# Helix and strand contacts in a minibinder against a DUF5655 protein

One tyrosine stands out at the binding site of the DUF5655 domain-containing protein from Cyanophyceae. In the starting model, its backbone pairs with a strand of the 75-residue minibinder, while a phenylalanine from the binder's first helix rests against it. All structures and outcomes here are predictions, with no measured affinities behind them.

Target sequence: MSRKVIQAYLDEIEQLLVNCSNTYIEEYSAVILTTERANLRIRIRFALRYLLAVSEAFVIVDNQITYIDYRYHFQDEQNNLIFRYDSTPHFPNLPSFPHHKHLFDNVIACEKPYIADVLQEVMEFLEYK

Starting binder: GAILRFSQTFDTEAQAFAKAKIEKKKIAELAKKVKSDEIDTIIRTRGNGRIHLNITVIIGTGNPAEDEEYIRRRQ

Co-folded model of the target and the binder:
């Protein structure tokens, strides 16, 4: 049952990627390590130069995805950070600890987004740039 | 245990993902009776614009030593 939950999640992510316009996938790596454990890594190029790098490690608990960690990193063509969501426990004073969002010059409290929300944030950024 | 490998190139990402879905379904049908599987799906865009799909499937034996040896050899 847990492997079907992993496959359904990966199918959803793959559908999101196929439906993105004006992008290309530099790398997509989905590794199911056990029936309850998987790693996901994606590198998506927008306008051929902007990069969204996605990393997730997760397990299935009670037929639900539980994330071990994640990193959603968005950068410009010169590798400068635009934003990043991650859960590395560096900021214990944030109310969302360990979850946080980096902006180019600060860090704010932020719960974990879904990949779909991050993709939309990127597309909105590029639309109004 | 069994190790199944699939590799193909495509002109578009949509074609690669669609083929990956078909191949994963075929593997799932064959592997219904096994206890554990490892499935690696890797899609990369190369410098020539071609999309490379690689699928590696380890159909588990139920023997941890054999499965661990395979994982170690992949490193």
């Amino acid at each position: 049952m847990s492997r079907k939950v992993i496959q359904a999640y990966l199918d959803e992510i793959e559908q999101l990627l196929v439906n993105c316009s004006n992008t290309y996938i530099e790398e997509y790596s989905a590794v199911i390590l056990t029936t309850e454990r998987a790693n996901l890594r994606i590198r998506i190029r927008f306008a051929l130069r902007y990069l969204l790098a996605v990393s997730e490690a997760f397990v299935i608990v009670d037929n639900q995805i539980t994330y071990i960690d994640y990193r959603y990193h968005f950068q410009d063509e010169q590798n400068n950070l635009i934003f990043r969501y991650d859960s590395t426990p560096h900021f214990p004073n944030l109310p969302s600890f360990p979850h946080h969002k980096h902006l180019f010059d600060n860090v704010i409290a932020c719960e974990k987004p879904y990949i779909a929300d991050v993709l939309q944030e990127v597309m909105e950024f590029l639309e109004y740039k | 245990g069994a190790i199944l490998r699939f590799s193909q190139t495509f002109d578009t990402e949509a074609q690669a993902f669609a083929k990956a879905k078909i191949e994963k379904k075929k593997i799932a049908e064959l592997a219904k009776k096994v206890k554990s599987d490892e499935i690696d799906t890797i899609i990369r865009t190369r410098g020539n614009g071609r999309i490379h799909l690689n699928i590696t499937v380890i159909i588990g034996t139920g023997n941890p030593a054999e499965d661990e040896e395979y994982i170690r050899r992949r490193q």

The binder's second strand runs along the target's strand from Y24 to L33, which includes that tyrosine, Y28. Each round mutates the incumbent, the highest-ranked design so far, and mutated positions always belong to the binder.

## The first helix and its neighbors

Round 1 changes A to L at position 14, where the alanine only grazes V18 on a target helix. The variant ranks worse, and no reliable complex is predicted for it. The space beside V18 may be too tight for a branched side chain.

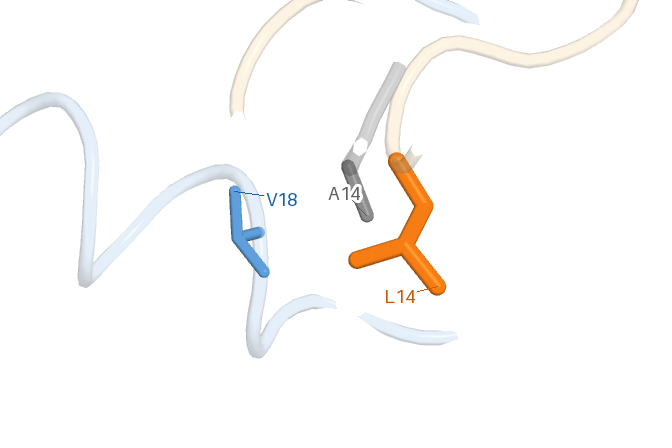
A to L at position 14 beside target V18, with the old side chain gray, the new one orange and the target blue. These views use one predicted model apiece and draw its polar contacts as dashes; a bond that most other predictions lack is treated as absent in the text.

Round 2 combines A to N at position 14, next to target V18, with R to N at position 44, where the second strand's arginine lies against target E27 and forms a salt bridge with it. The pair is predicted to be deleterious, and the binder's placement becomes uncertain. Short, neutral asparagine cannot replace that charge pairing, although either mutation could be responsible.

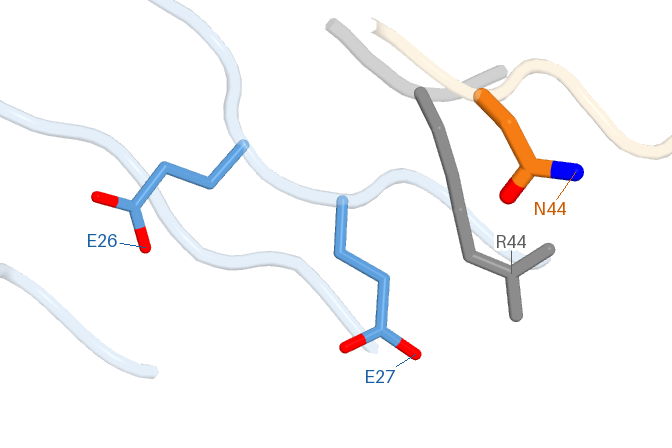
R to N at position 44, with target E26 and E27.

Round 3 makes F to M at position 17 and R to H at position 44, the partner of target E27. The phenylalanine nestles among target E14, L17, V18, I25 and Y28, spanning helix and strand. This variant ranks lower and lacks a dependable binding geometry. Methionine gives up a rigid aromatic face and histidine is mostly uncharged, so both losses are plausible causes, but they cannot be separated.

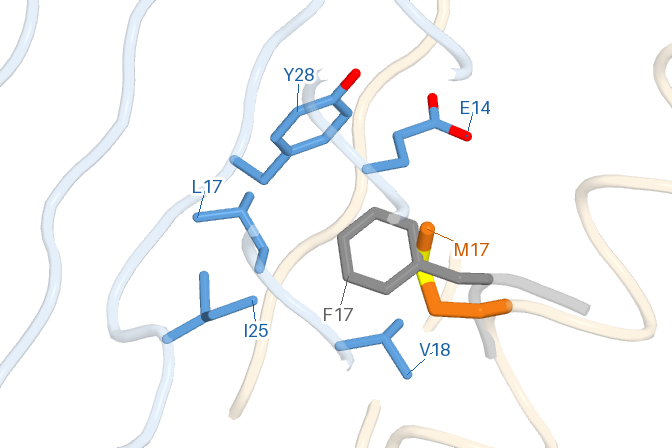
F to M at position 17, overlaid on the earlier design's pose, with target E14, L17, V18, I25 and Y28.

## The middle of the paired strand

Round 4 introduces T to P at position 41, whose backbone hydrogen-bonds to that of target A30. The mutation is computed to be unfavorable, leaving the complex poorly defined. Proline has no amide hydrogen and fits badly in strands, so it probably interrupts the pairing.

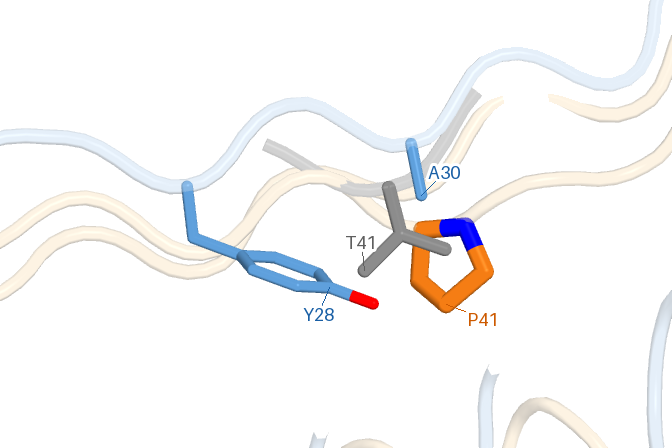
T to P at position 41, overlaid on the earlier design's pose, with target Y28 and A30.

In round 5, the same partner of target A30 undergoes T to R at position 41. The design ranks worse, again without a trustworthy placement. Arginine can make ordinary backbone hydrogen bonds, which suggests that the side chain matters too, perhaps through its length or charge.

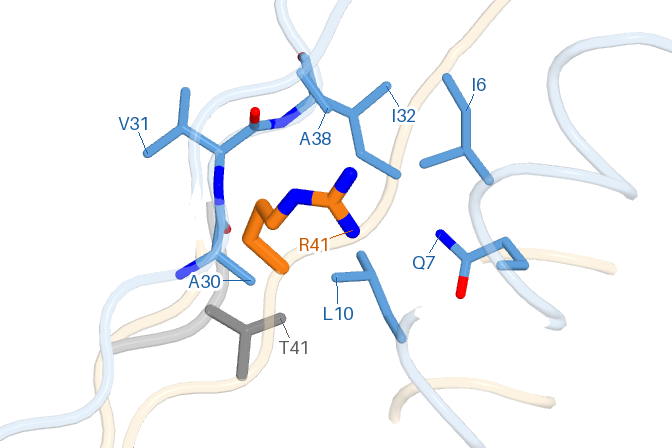
T to R at position 41, overlaid on the earlier design's pose, with target residues including Q7, L10, A30 and I32.

Round 6 puts a small residue opposite target A30, with T to A at position 41. It is predicted to be deleterious, and its contacts cannot be assigned with confidence. Bulk therefore cannot explain all three results. A likelier common cause is the loss of threonine's compact, β-branched side chain, which favors an extended backbone.

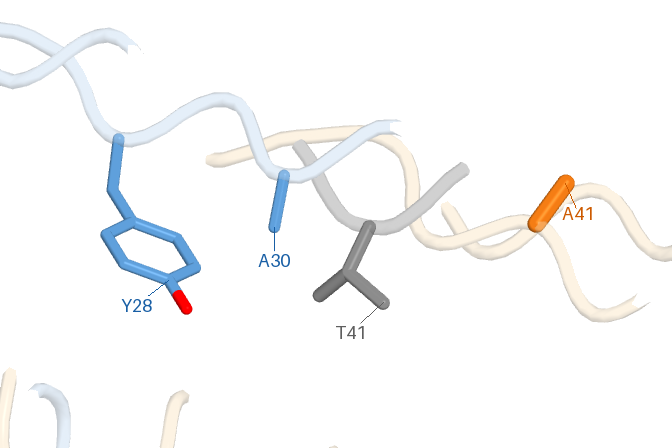
T to A at position 41, overlaid on the earlier design's pose, with target Y28 and A30.

## The two ends of the interface

Round 7 revisits the light contact with target V18 through A to W at position 14. The variant ranks lower, with no convincing docked arrangement, so the starting design remains the incumbent. Every replacement tried here is larger than alanine, consistent with a position that has little spare room.

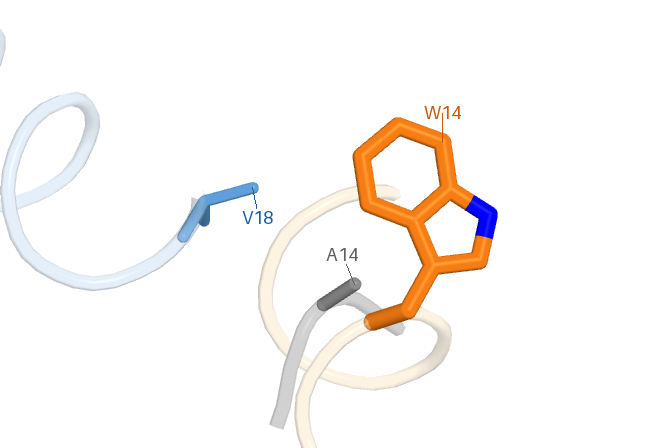
A to W at position 14, with target V18.

Round 8 changes D to L at position 37, at the beginning of the second strand, where the aspartate brushes target R3, I32 and T34. The design ranks far better and becomes the incumbent. The leucine makes only glancing contact with target I32, L33 and T34, while at the strand's other end binder T45 gains a backbone hydrogen bond with target I25. The local contacts hardly explain so large an effect. Aspartate is a poor strand former and costly to desolvate, so its replacement may steady the whole pairing.

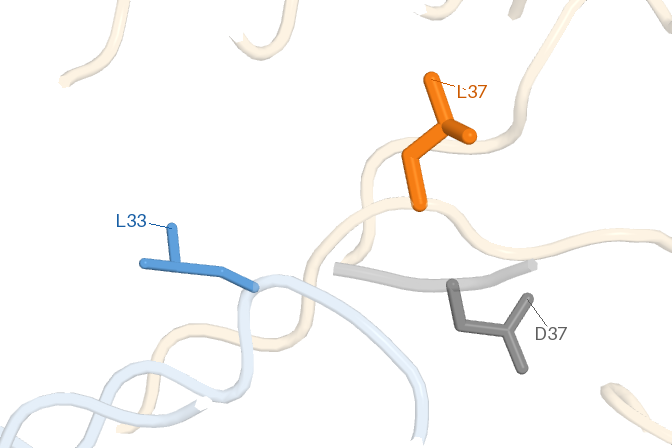
D to L at position 37 near target L33, with the old binder overlaid on the new pose.

## The binder's terminus and periphery

Round 9 makes Q to I at position 75, the terminal residue, which lightly touches target L33. The mutation is predicted to be neutral and is not kept. Isoleucine finds no lasting target contact, possibly because the chain end is mobile.

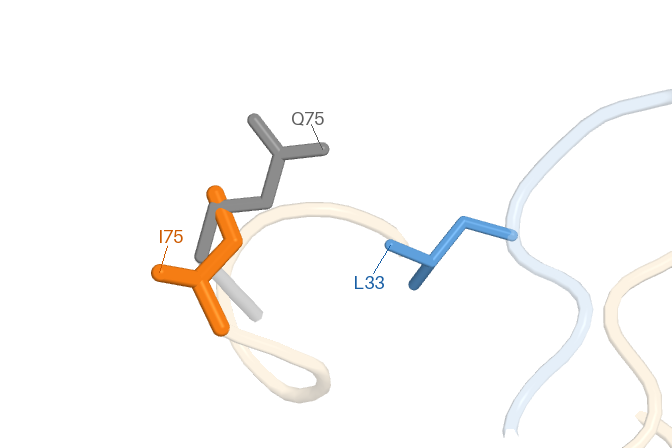
Q to I at position 75, with target L33.

Round 10 alters the same marginal contact with target L33 by Q to V at position 75. The ranking is about the same, and glutamine stays. Valine also fails to settle on the target, suggesting that hydrophobicity alone does not anchor the terminus.

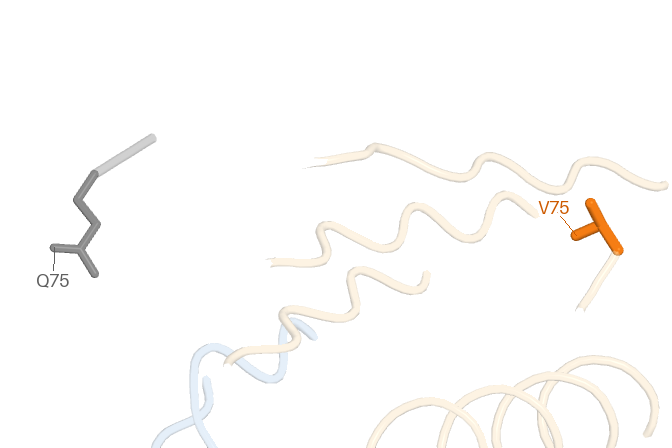
Q to V at position 75, with the old binder overlaid on the new pose and no target residue near enough to draw.

In round 11, Q to E at position 8 replaces a first-strand residue with no consistent target contact. The variant ranks level with the incumbent and is set aside. The glutamate is equally unengaged, so its charge presumably finds no partner on the target.

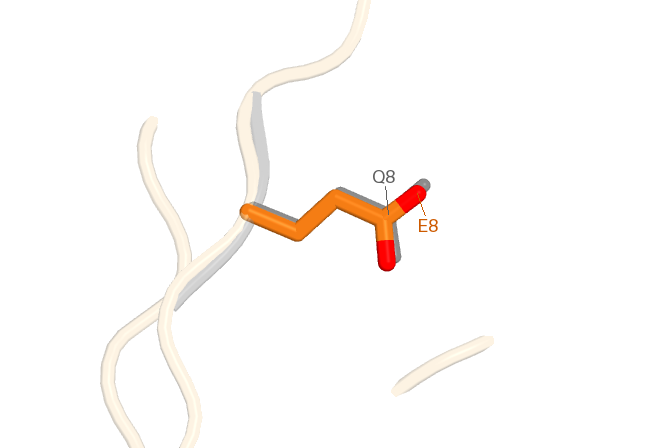
Q to E at position 8, with no target residue within drawing distance.

Round 12 introduces P to E at position 64, a second-helix residue that does not steadily meet the target. The change is computed to be neutral, and the incumbent stands. Glutamate forms no persistent contact either, and the position is probably too remote to matter.

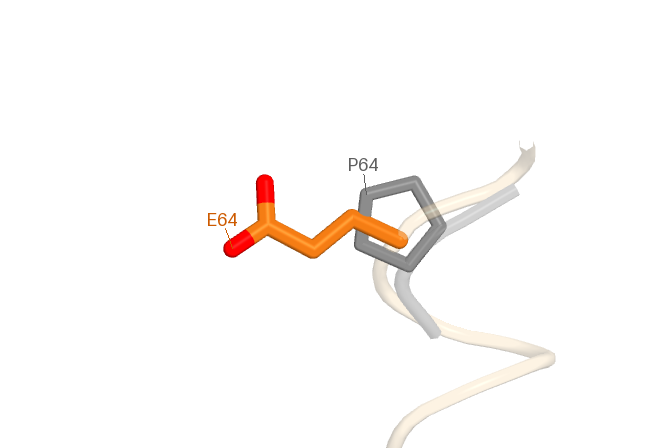
P to E at position 64, with no target residue close enough to show.

## Side chains along the strand and helix

Round 13 changes D to L at position 40, where the second strand's aspartate lies against target V31. The mutation is predicted to be beneficial and is carried forward. Leucine keeps the V31 contact, while binder I39 now packs against target I32 and binder E38 loses its contact with V31. A nonpolar side chain likely suits the valine better than a carboxylate does, and it may also favor the strand conformation.

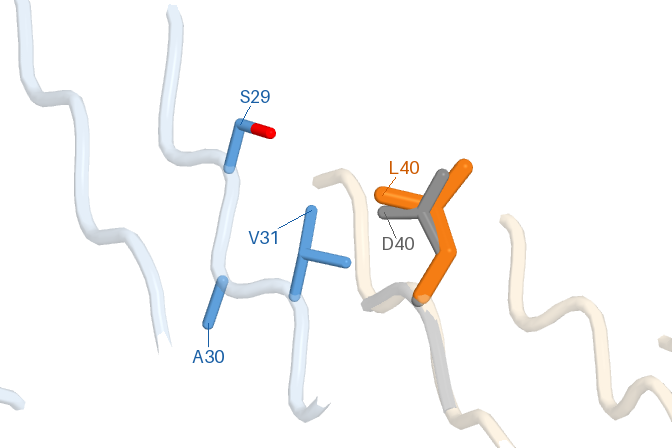
D to L at position 40, with target S29, A30 and V31.

Round 14 makes A to L at position 20, a first-helix alanine with no regular target contact. The variant ranks higher and takes over as incumbent. The leucine just reaches target E14 and Y28, and binder F17, a helical turn away, shifts its packing from target I25 to target L17. The longer side chain may fill out the rim of the hydrophobic patch around Y28.

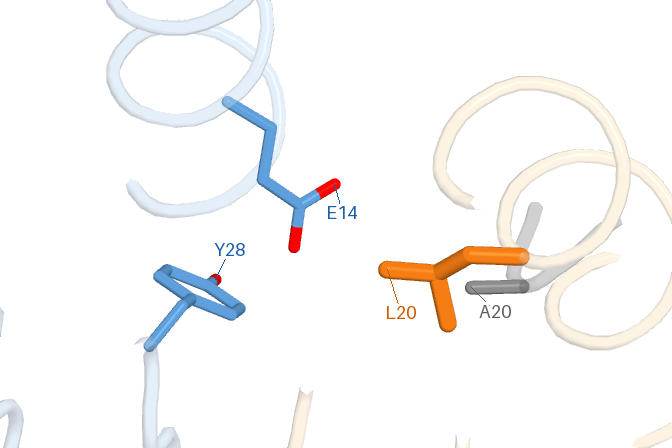
A to L at position 20, with target E14 and Y28.

Round 15 tests Q to E at position 15, another first-helix residue without a stable target partner. The ranking scarcely moves, and the mutation is dropped. Glutamate likewise stays clear of the target, probably because this side of the helix faces away.

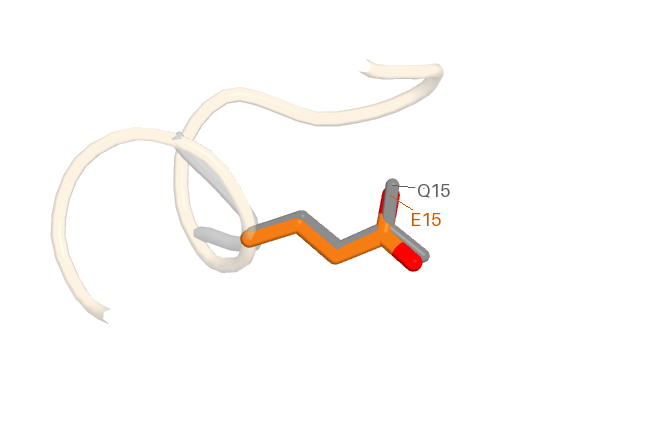
Q to E at position 15, with no target residue near enough to appear.

Round 16 pairs S to I at position 36 with L to I at position 40. The serine sits in a loop without sustained target contact, and the leucine rests on target V31. Together the mutations are computed to be favorable, and both are kept. Binder I36 hydrogen-bonds through its backbone to target R3, I40 retains the V31 contact, and L37 gains a backbone hydrogen bond with target T34. Binder E38 returns to V31, I39 loses its packing against target I32, and F17 moves from target L17 back to I25. The β-branched isoleucines may help extend the strand pairing, though neither can be credited alone.

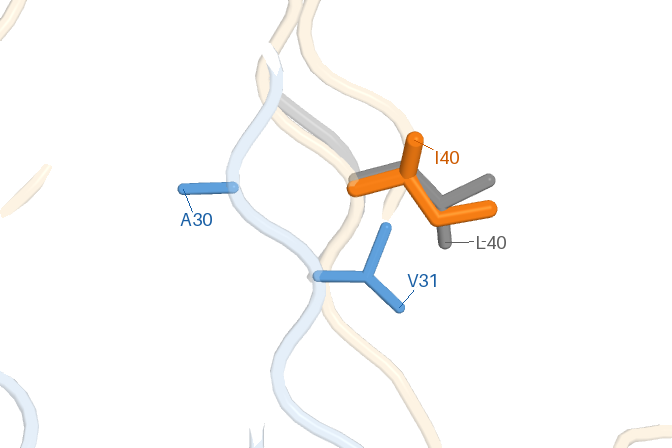
L to I at position 40, with target A30 and V31.

## The assembled interface

The design from round 16 is the best overall and ranks far better than the start. It carries L20, I36, L37 and I40, and its interface is predicted with confidence.

Final binder: GAILRFSQTFDTEAQAFAKLKIEKKKIAELAKKVKILEIITIIRTRGNGRIHLNITVIIGTGNPAEDEEYIRRRQ

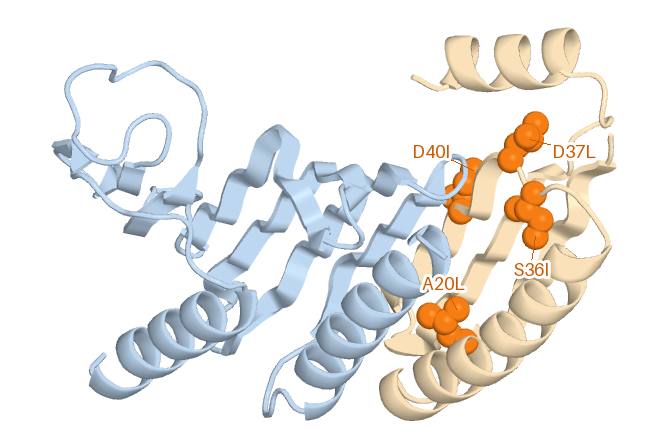
The whole final complex, with the target pale blue, the binder pale orange and side chains that differ from the start as orange spheres.

The predictions favor a binder that extends the target's sheet. Binder L37, I39, T41, I43 and T45 pair backbone to backbone with target T34, I32, A30, Y28 and E26, respectively. Along this strand, the preferred side chains are leucine at position 37, leucine or isoleucine at 40 against target V31, and threonine at 41. Arginine at 44 complements target E27, although it is never varied alone.

On the first helix, the favored design keeps a small residue at position 14, a leucine at 20 and an aromatic ring at 17 between target V18 and Y28, though that ring is also untested in isolation. Binder E13 hydrogen-bonds to the backbone of target I25, and binder K24 forms salt bridges with target D11 and E14. Binder I71, R74 and Q75 cover target L33, but the substitutions tried at 75, like those at 8, 15 and 64, make little computed difference.

The predictions argue against bulk at position 14, against proline, arginine or alanine at 41, and against aspartate at 37 or 40, where the binder's strand runs beside the target's nonpolar residues.